# Designing a minibinder against a bacterial DUF6968 protein

A phenylalanine sits among leucine, alanine and serine on a helix of the target, a bacterial DUF6968 domain-containing protein. Charged side chains lie farther along that helix, with a strand and loops nearby. An 89-residue helical minibinder is modeled against this surface.

Target sequence: MKKTLVTARFDVVNPEGEQLRLKIAIYRPRPDTRSANGDYRCKVKLAGLRDKTFIHGIDALQALSLALAFVESELRAFSDAGWQFYQPGCADQPVDISACYFPML

Starting binder sequence: HMSLEERRRKKDLYVRIFAAAVELSREGKSEEETTRILLREIAEAGLTFTAQQVANIMLAAYPPPEGKSARETWQKFIKLAAELGPEFQ

Predicted complex (target, then binder):
């Protein structure tokens, strides 16, 4: 059974002007069956930009918390490299990812 | 006691060095080399991070190898950050 926790979609434009679609998916943290110590891992997809990644934690809370930090960090890196984000289907509605999704406080 | 401005600077740096650690890992840099780079960035910014905060970033960038737990790996990174920290005082 698929255990997607949250998703978000954006239209993105790379520095060369190429238009792409981005789907972010964060999955419910699950026990890491490769570990005997009750560790968790959280699958993260940034479809359109990166292959899937597993973020590990000592428990489900840490794995999820680090997965959110990972997503923020990745999106910041793309933004710093000149990628631009838009609401889906709305090329005239730019999105400030940090302000909208990862506000300070 | 940290001011609002210092918290903002610390959050901004945290996001930036997290991204850097992930990229350094993808480039094949060692755990020790990446830890040194993060500690240098923190020191150059005039900010303070705990060893646990550095270890959180390292755990995400360098996931546990097969047969090792996340707890063991996280504790390794705490120790490494603490061990290397005096170089950047």
């Amino acid at each position: 059974m698929k255990k997607t926790l949250v998703t978000a979609r954006f239209d993105v434009v790379n520095p060369e002007g190429e238009q792409l679609r981005l789907k972010i998916a964060i999955y419910r943290p699950r026990p890491d069956t490769r570990s005997a110590n009750g560790d968790y891992r959280c699958k993260v997809k940034l479809a359109g930009l990166r292959d899937k990644t597993f973020i590990h934690g000592i428990d489900a809370l840490q794995a999820l918390s680090l997965a959110l930090a990972f997503v923020e960090s990745e999106l910041r890196a793309f933004s710093d490299a000149g990628w631009q984000f838009y609401q889906p289907g709305c090329a005239d509605q730019p999105v400030d990812i940090s302000a909208c999704y990862f506000p300070m406080l | 006691h940290m001011s609002l401005e210092e918290r903002r600077r610390k959050k901004d740096l945290y996001v930036r060095i997290f991204a850097a650690a992930v990229e350094l890992s993808r480039e094949g840099k060692s755990e020790e080399e990446t830890t040194r780079i993060l500690l240098r960035e923190i020191a150059e910014a005039g900010l303070t991070f705990t060893a646990q905060q550095v270890a959180n970033i390292m755990l995400a960038a360098y996931p546990p190898p097969e047969g090792k737990s996340a707890r063991e790996t996280w504790q390794k990174f705490i120790k490494l950050a603490a061990e290397l920290g005096p170089e950047f005082q």

All structures and binding effects here are computed estimates, and none has been tested by experiment. Each trial changes the binder and is compared with the working design, the best one up to that point.

1. Is Ile17→Ser + Phe77→His beneficial, detrimental or neutral? Binder Ile17 in helix 1 and Phe77 in helix 4 make no lasting contact with the target. Prediction: Strongly detrimental. Neither new residue reaches the target, but binder Tyr14 loses its contact with target Ala69. Removing hydrophobic side chains may disturb the binder's own packing, though this trial cannot separate the two changes.

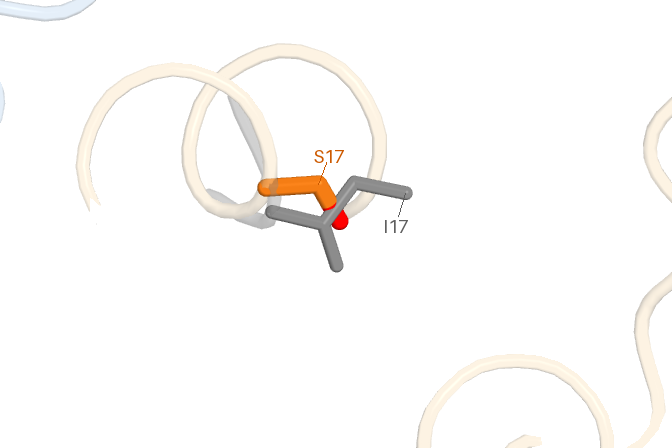
Ile17→Ser, with no target residue near enough to draw; close-ups show old side chains in gray, new ones in orange and target residues in blue. Only one of the repeated predictions is pictured each time, with dashes for its possible hydrogen bonds; the text counts only contacts that most of the models share.

2. Does Leu59→Met raise binding? Binder Leu59, in helix 3, rests against target Leu66. Prediction: It doesn't; it lowers it. Methionine only grazes target His56, Gly57, Gln62 and Leu66. Branched leucine probably fills this spot more snugly than a slender, flexible chain.

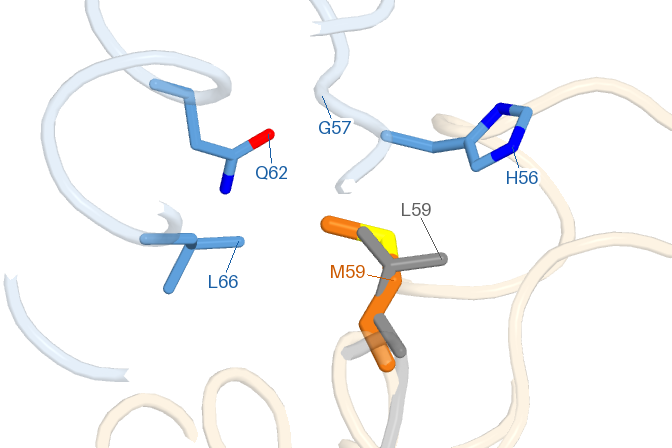
Leu59→Met beside target His56, Gly57, Gln62 and Leu66.

3. With Phe18→Met + Ala60→Tyr, would the binder lose grip? Its Phe18, in helix 1, lies against target Ala69, Phe70 and Ser73, while Ala60, in helix 3, just brushes target Ile55. Prediction: Yes, its grip would loosen greatly. The model cannot place this variant reliably. Losing the broad ring at 18 could leave a gap, and tyrosine at 60 could crowd the interface; either might be responsible.

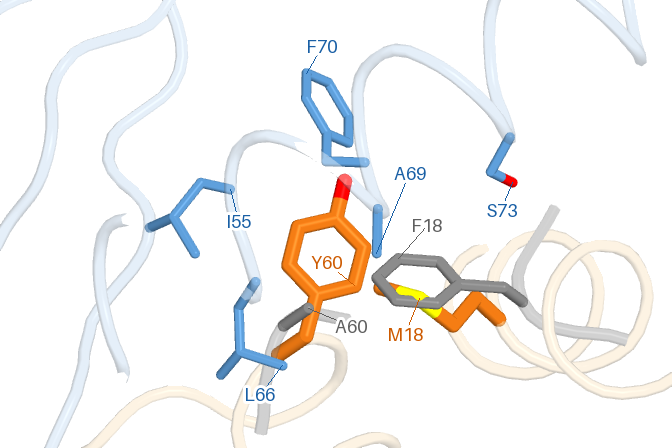
Phe18→Met + Ala60→Tyr with target Ile55, Leu66, Ala69, Phe70 and Ser73.

4. How would Leu59→Ala fare against the working design? Binder Leu59 in helix 3 still meets target Leu66. Prediction: Likely far worse. No dependable binding arrangement emerges. Together with the methionine result, this suggests that the position needs both the bulk and the shape of leucine.

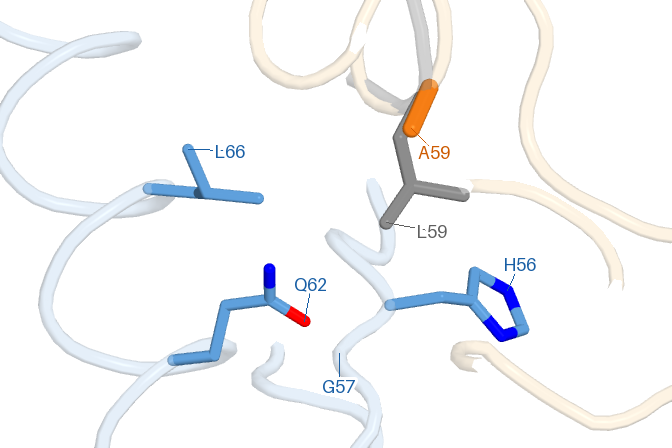
Leu59→Ala, laid onto the earlier design's pose, with target His56, Gly57, Gln62 and Leu66.

5. Is Gln53→Glu beneficial, detrimental or neutral? Binder Gln53, in helix 3, has no regular partner on the target. Prediction: Beneficial. Glutamate has no partner either, but elsewhere binder Arg7 gains a hydrogen bond to the backbone of target Leu105. Any effect appears indirect, and the contacts do not show how it arises. Glu53 joins the working design.

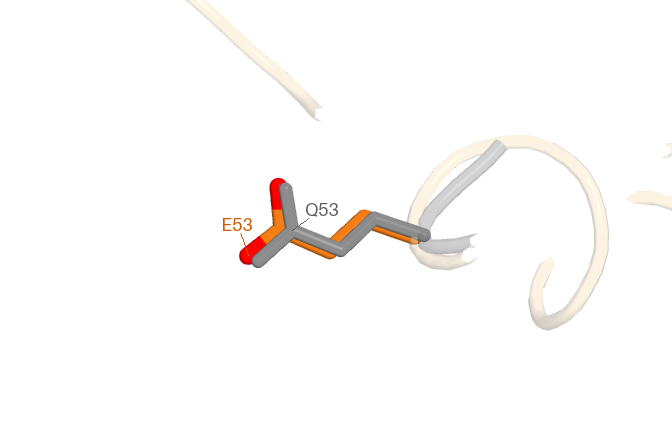
Gln53→Glu, with no target residue near enough to draw.

6. Does Arg8→Ser + Val15→Trp + Lys68→Thr + Arg71→Phe raise binding? In binder helix 1, Arg8 touches target Met104, and Val15 lies against target Glu72 and Arg76, with a backbone hydrogen bond to Ser73. The binder's loop residue Lys68 has no stable contact, and its helix 4 Arg71 meets target Ile58. Prediction: It doesn't; it lowers it sharply. The variant has no credible placement. Tryptophan may be too large for valine's spot, but three contacting residues change at once.

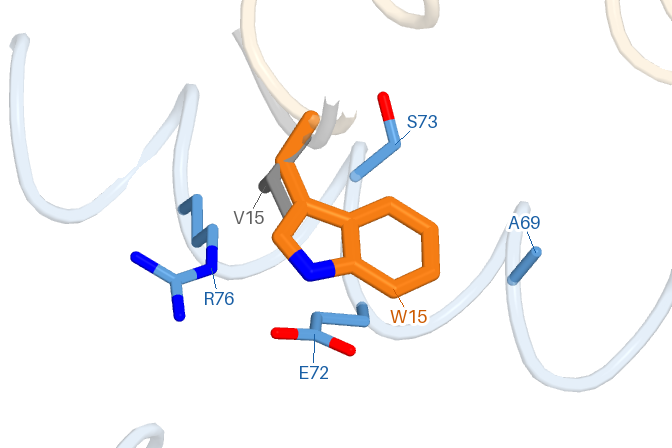
Val15→Trp with target Ala69, Glu72, Ser73 and Arg76.

7. With Glu66→Asp + Lys68→Ala, would the binder lose grip? Both residues sit in the binder loop before helix 4, and neither holds on to the target. Prediction: Yes, its grip would loosen. Asp66 remains unengaged, and Ala68 only skims target Ser35. These contacts do not explain the loss, though the loop's preferred shape may shift.

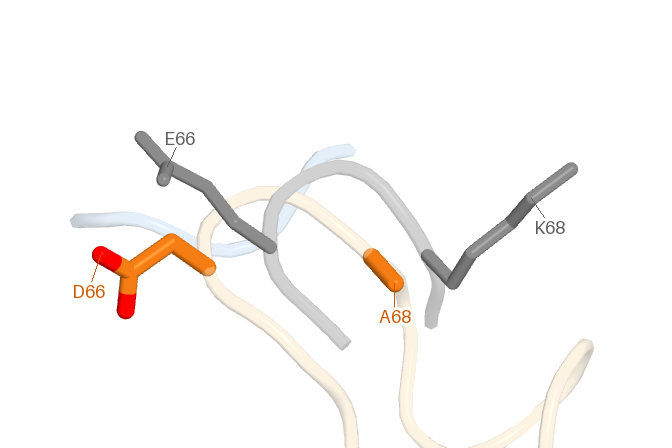
Glu66→Asp + Lys68→Ala, with no target residue near enough to draw.

8. How would Asp12→Arg + Arg26→Trp fare against the working design? In binder helix 1, Asp12 forms a salt bridge with target Arg76. Binder Arg26 forms another with target Glu74, while lying against the like-charged target Arg50. Prediction: Likely far worse. Arg12 finds no partner, and Trp26 keeps only the contact with Arg50. Losing both salt bridges plausibly outweighs any relief from repulsion at position 26.

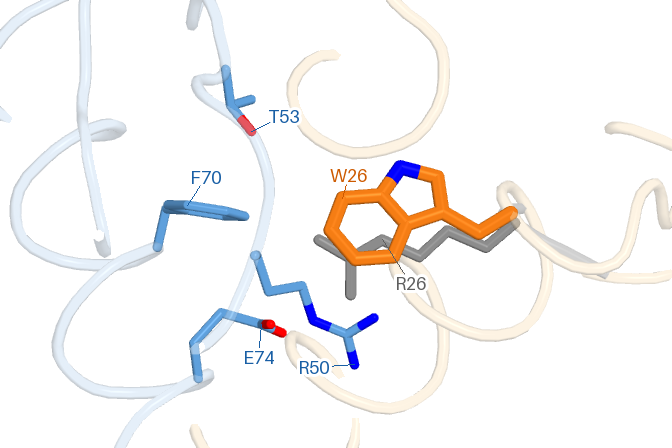
Arg26→Trp with target Arg50, Thr53, Phe70 and Glu74.

9. Is Lys11→Phe + Phe18→Asn + Arg71→Ser + Glu72→Gln beneficial, detrimental or neutral? In binder helix 1, Lys11 pairs with target Glu72 and touches Met104, while Phe18 covers target Ala69, Phe70 and Ser73. In helix 4, Arg71 meets target Ile58, and the binder's own Glu72 has no steady partner. Prediction: Strongly detrimental. No reliable complex is obtained. Giving up a salt bridge and hydrophobic contacts together is a likely cause, with no single change isolated.

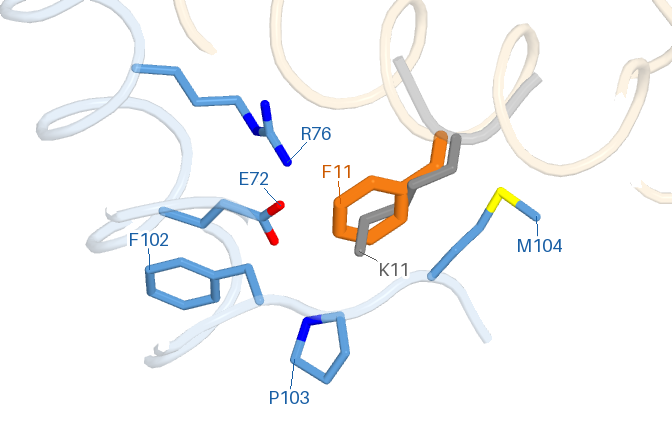
Lys11→Phe with target Glu72, Arg76, Phe102, Pro103 and Met104.

10. Does Ala60→Val raise binding? Binder Ala60, in helix 3, makes only glancing contact with target Ile55. Prediction: It doesn't; binding is about flat. Valine nestles against target Ile55, Leu66 and Phe70, a natural match for its hydrophobic branches. However, binder Arg7 and Val15 lose their hydrogen bonds to target Leu105 and Ser73, and binder Arg16 loses a salt bridge with target Asp80. Gains and losses may cancel, and the change is set aside.

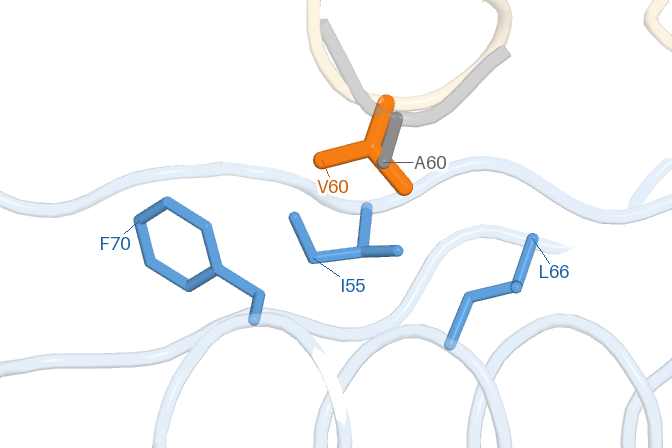
Ala60→Val with target Ile55, Leu66 and Phe70.

11. With Asn56→Asp + Ala60→Val, would the binder lose grip? In its helix 3, Asn56 touches target Leu66, and Ala60 brushes target Ile55. Prediction: No, its grip would tighten. Asp56 keeps the Leu66 contact, and Val60 again reaches Ile55, Leu66 and Phe70. Binder Tyr14 leaves target Ala69, and Val15 loses its hydrogen bond to target Ser73. Since valine alone is neutral, aspartate seems to tip the balance, at least alongside valine, though no new salt bridge explains why. Both changes carry forward.

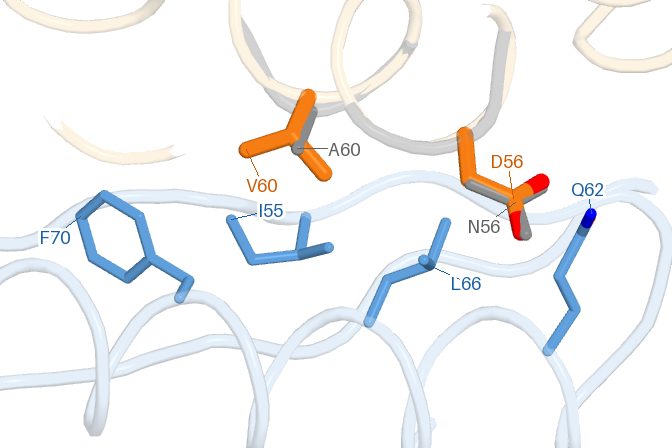
Asn56→Asp + Ala60→Val with target Ile55, Gln62, Leu66 and Phe70.

12. How would Thr48→Arg fare against the working design? Thr48 sits in a binder loop, clear of the target. Prediction: Likely on par. The longer, positively charged arginine also finds no target partner, which probably explains the lack of effect. Threonine stays in the working design.

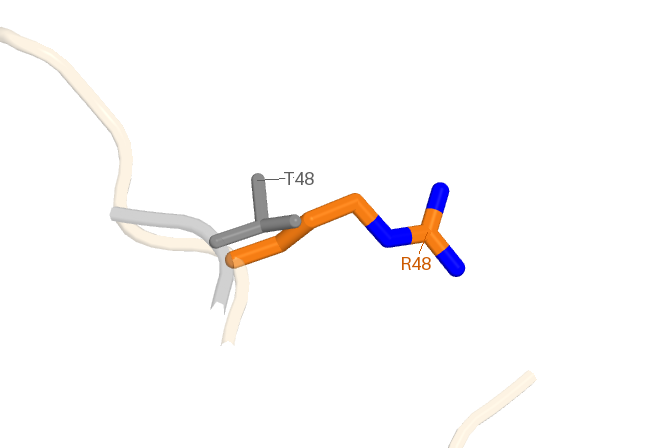
Thr48→Arg, with no target residue near enough to draw.

13. Is Gln75→Asn beneficial, detrimental or neutral? Binder Gln75, in helix 4, does not consistently touch the target. Prediction: Neutral. Asparagine makes no contact either, so shortening this amide side chain seems to matter little. The change is not kept.

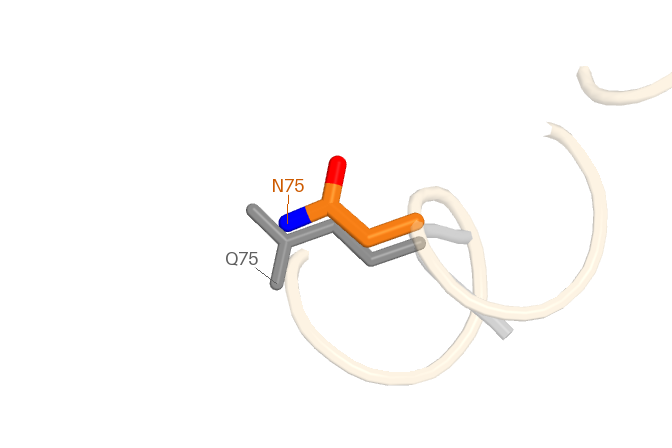
Gln75→Asn, with no target residue near enough to draw.

14. Does Lys11→Phe + Glu66→Pro + Ala70→Glu + Arg71→Leu raise binding? Binder Lys11 in helix 1 pairs with target Glu72 and touches Met104, while the binder's loop Glu66 grazes target Arg34. In helix 4, Ala70 fits against target Asp39 and Gly57, with a backbone hydrogen bond to Asp39, and Arg71 meets target Ile58. Prediction: It doesn't; it lowers it greatly. The variant's position on the target is uncertain. Glutamate at 70 could crowd and repel Asp39, and phenylalanine cannot form a salt bridge, but their separate effects are unknown.

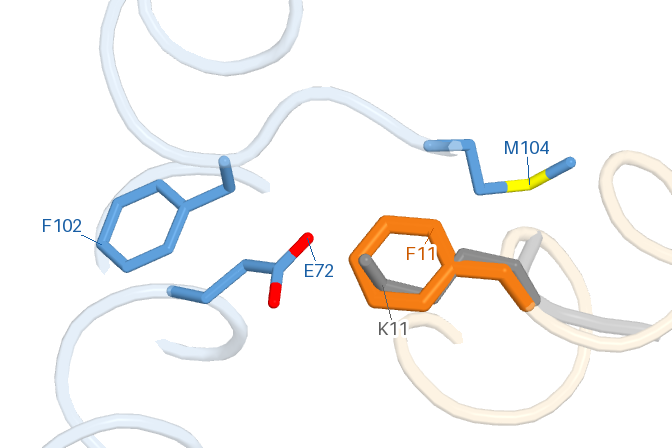
Lys11→Phe, laid onto the earlier design's pose, with target Glu72, Phe102 and Met104.

15. With Lys29→Ala + Thr48→Arg + Lys76→Ala + Phe77→His, would the binder lose grip? Its Lys29 and Thr48 lie in loops and its Lys76 and Phe77 in helix 4, all without lasting target contacts. Prediction: No, its grip would tighten. The replacements also stay off the target, so contacts do not explain the gain. Arg48 alone is neutral, and none of the other changes is isolated. Tolerance of His77 here points to Ile17→Ser as the likelier problem in trial 1, although the backgrounds differ. All four changes enter the working design.

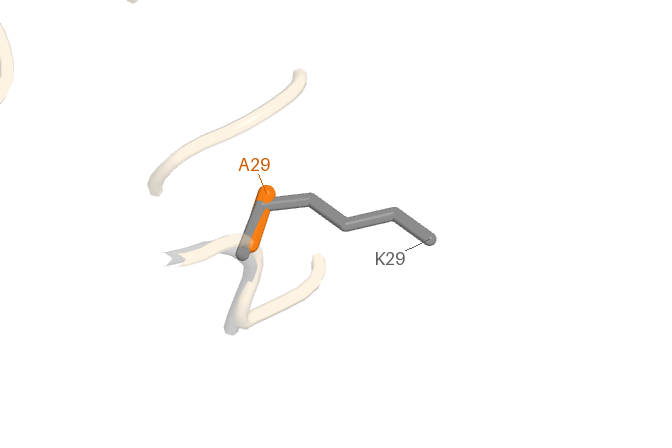
Lys29→Ala, with no target residue near enough to draw.

16. How would Glu23→Arg fare against the working design? Binder Glu23, in helix 1, lightly touches target Arg50. Prediction: Likely on par. Arginine has no persistent target contact, suggesting that the original brush between opposite charges contributes little. Glutamate stays.

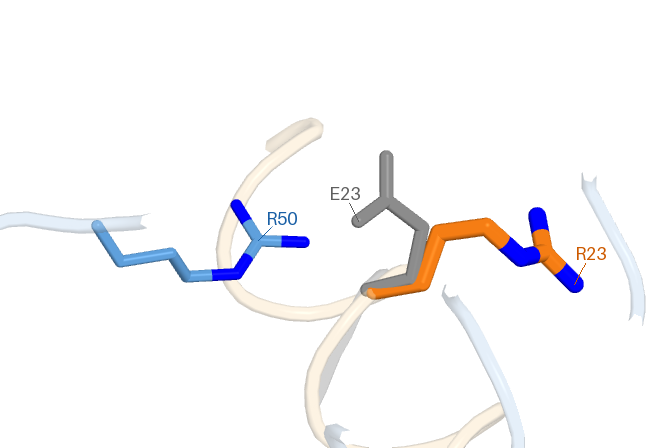
Glu23→Arg with target Arg50.

17. Is Ala19→Lys + Arg26→Phe beneficial, detrimental or neutral? In binder helix 1, Ala19 sits against target Ser73, and Arg26 pairs with target Glu74 while touching Arg50. Prediction: Strongly detrimental. Lys19 takes over the Glu74 salt bridge and touches target Ala77, but comes close to the like-charged Arg50. Phe26 loses touch with the target, and binder Val60 slips off target Phe70. Relocating the positive charge may disturb the neighboring hydrophobic fit, though neither change is tested alone.

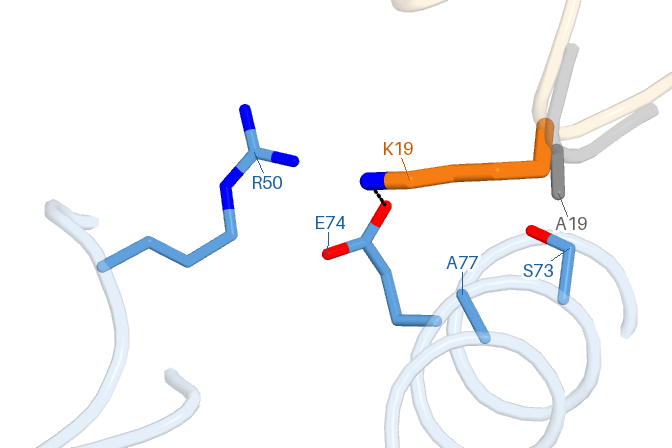
Ala19→Lys with target Arg50, Ser73, Glu74 and Ala77.

The best design overall comes from trial 15 and carries Lys29→Ala + Thr48→Arg + Gln53→Glu + Asn56→Asp + Ala60→Val + Lys76→Ala + Phe77→His. It is predicted to bind far better than the starting binder, with a confidently modeled interface.

Final binder sequence: HMSLEERRRKKDLYVRIFAAAVELSREGASEEETTRILLREIAEAGLRFTAQEVADIMLVAYPPPEGKSARETWQAHIKLAAELGPEFQ

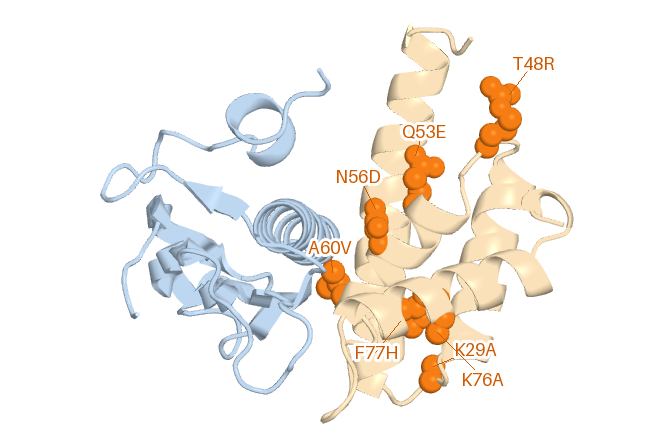
The final complex, with the target in pale blue, the binder in pale orange and side chains that differ from the start as orange spheres.

What does this target want from a binder? The predictions favor close hydrophobic cover around target Phe70, supplied by aromatic Phe18 and compact Val22 and Val60, with Val60 also reaching target Ile55 and Leu66. Binder Val15 and Ala19 fit against target Ser73. Leucine is preferred at binder position 59, even though it is not among the final design's steady contacts, and aspartate is favored at 56 alongside Val60.

Around this center, the predictions favor complementary charges: binder Lys11 for target Glu72, Asp12 for Arg76, and Arg26 for Glu74. At one edge, binder Arg7 and Arg8 lie against target Met104. At the other, binder Pro64 and Ser69 meet target His56 and Asn37, small Ala70 sits against target Asp39, and the long side chains of Arg71 and Trp74 cover target Ile58.

The models argue against replacing Leu59 with alanine or methionine. They also disfavor combinations that remove Phe18 or Ile17, put large side chains at 15, 19, 60 or 70, or trade salt-bridging residues for aromatic ones, although individual blame there remains uncertain. Positions away from the interface deserve attention too, since changes there can move predicted binding in either direction.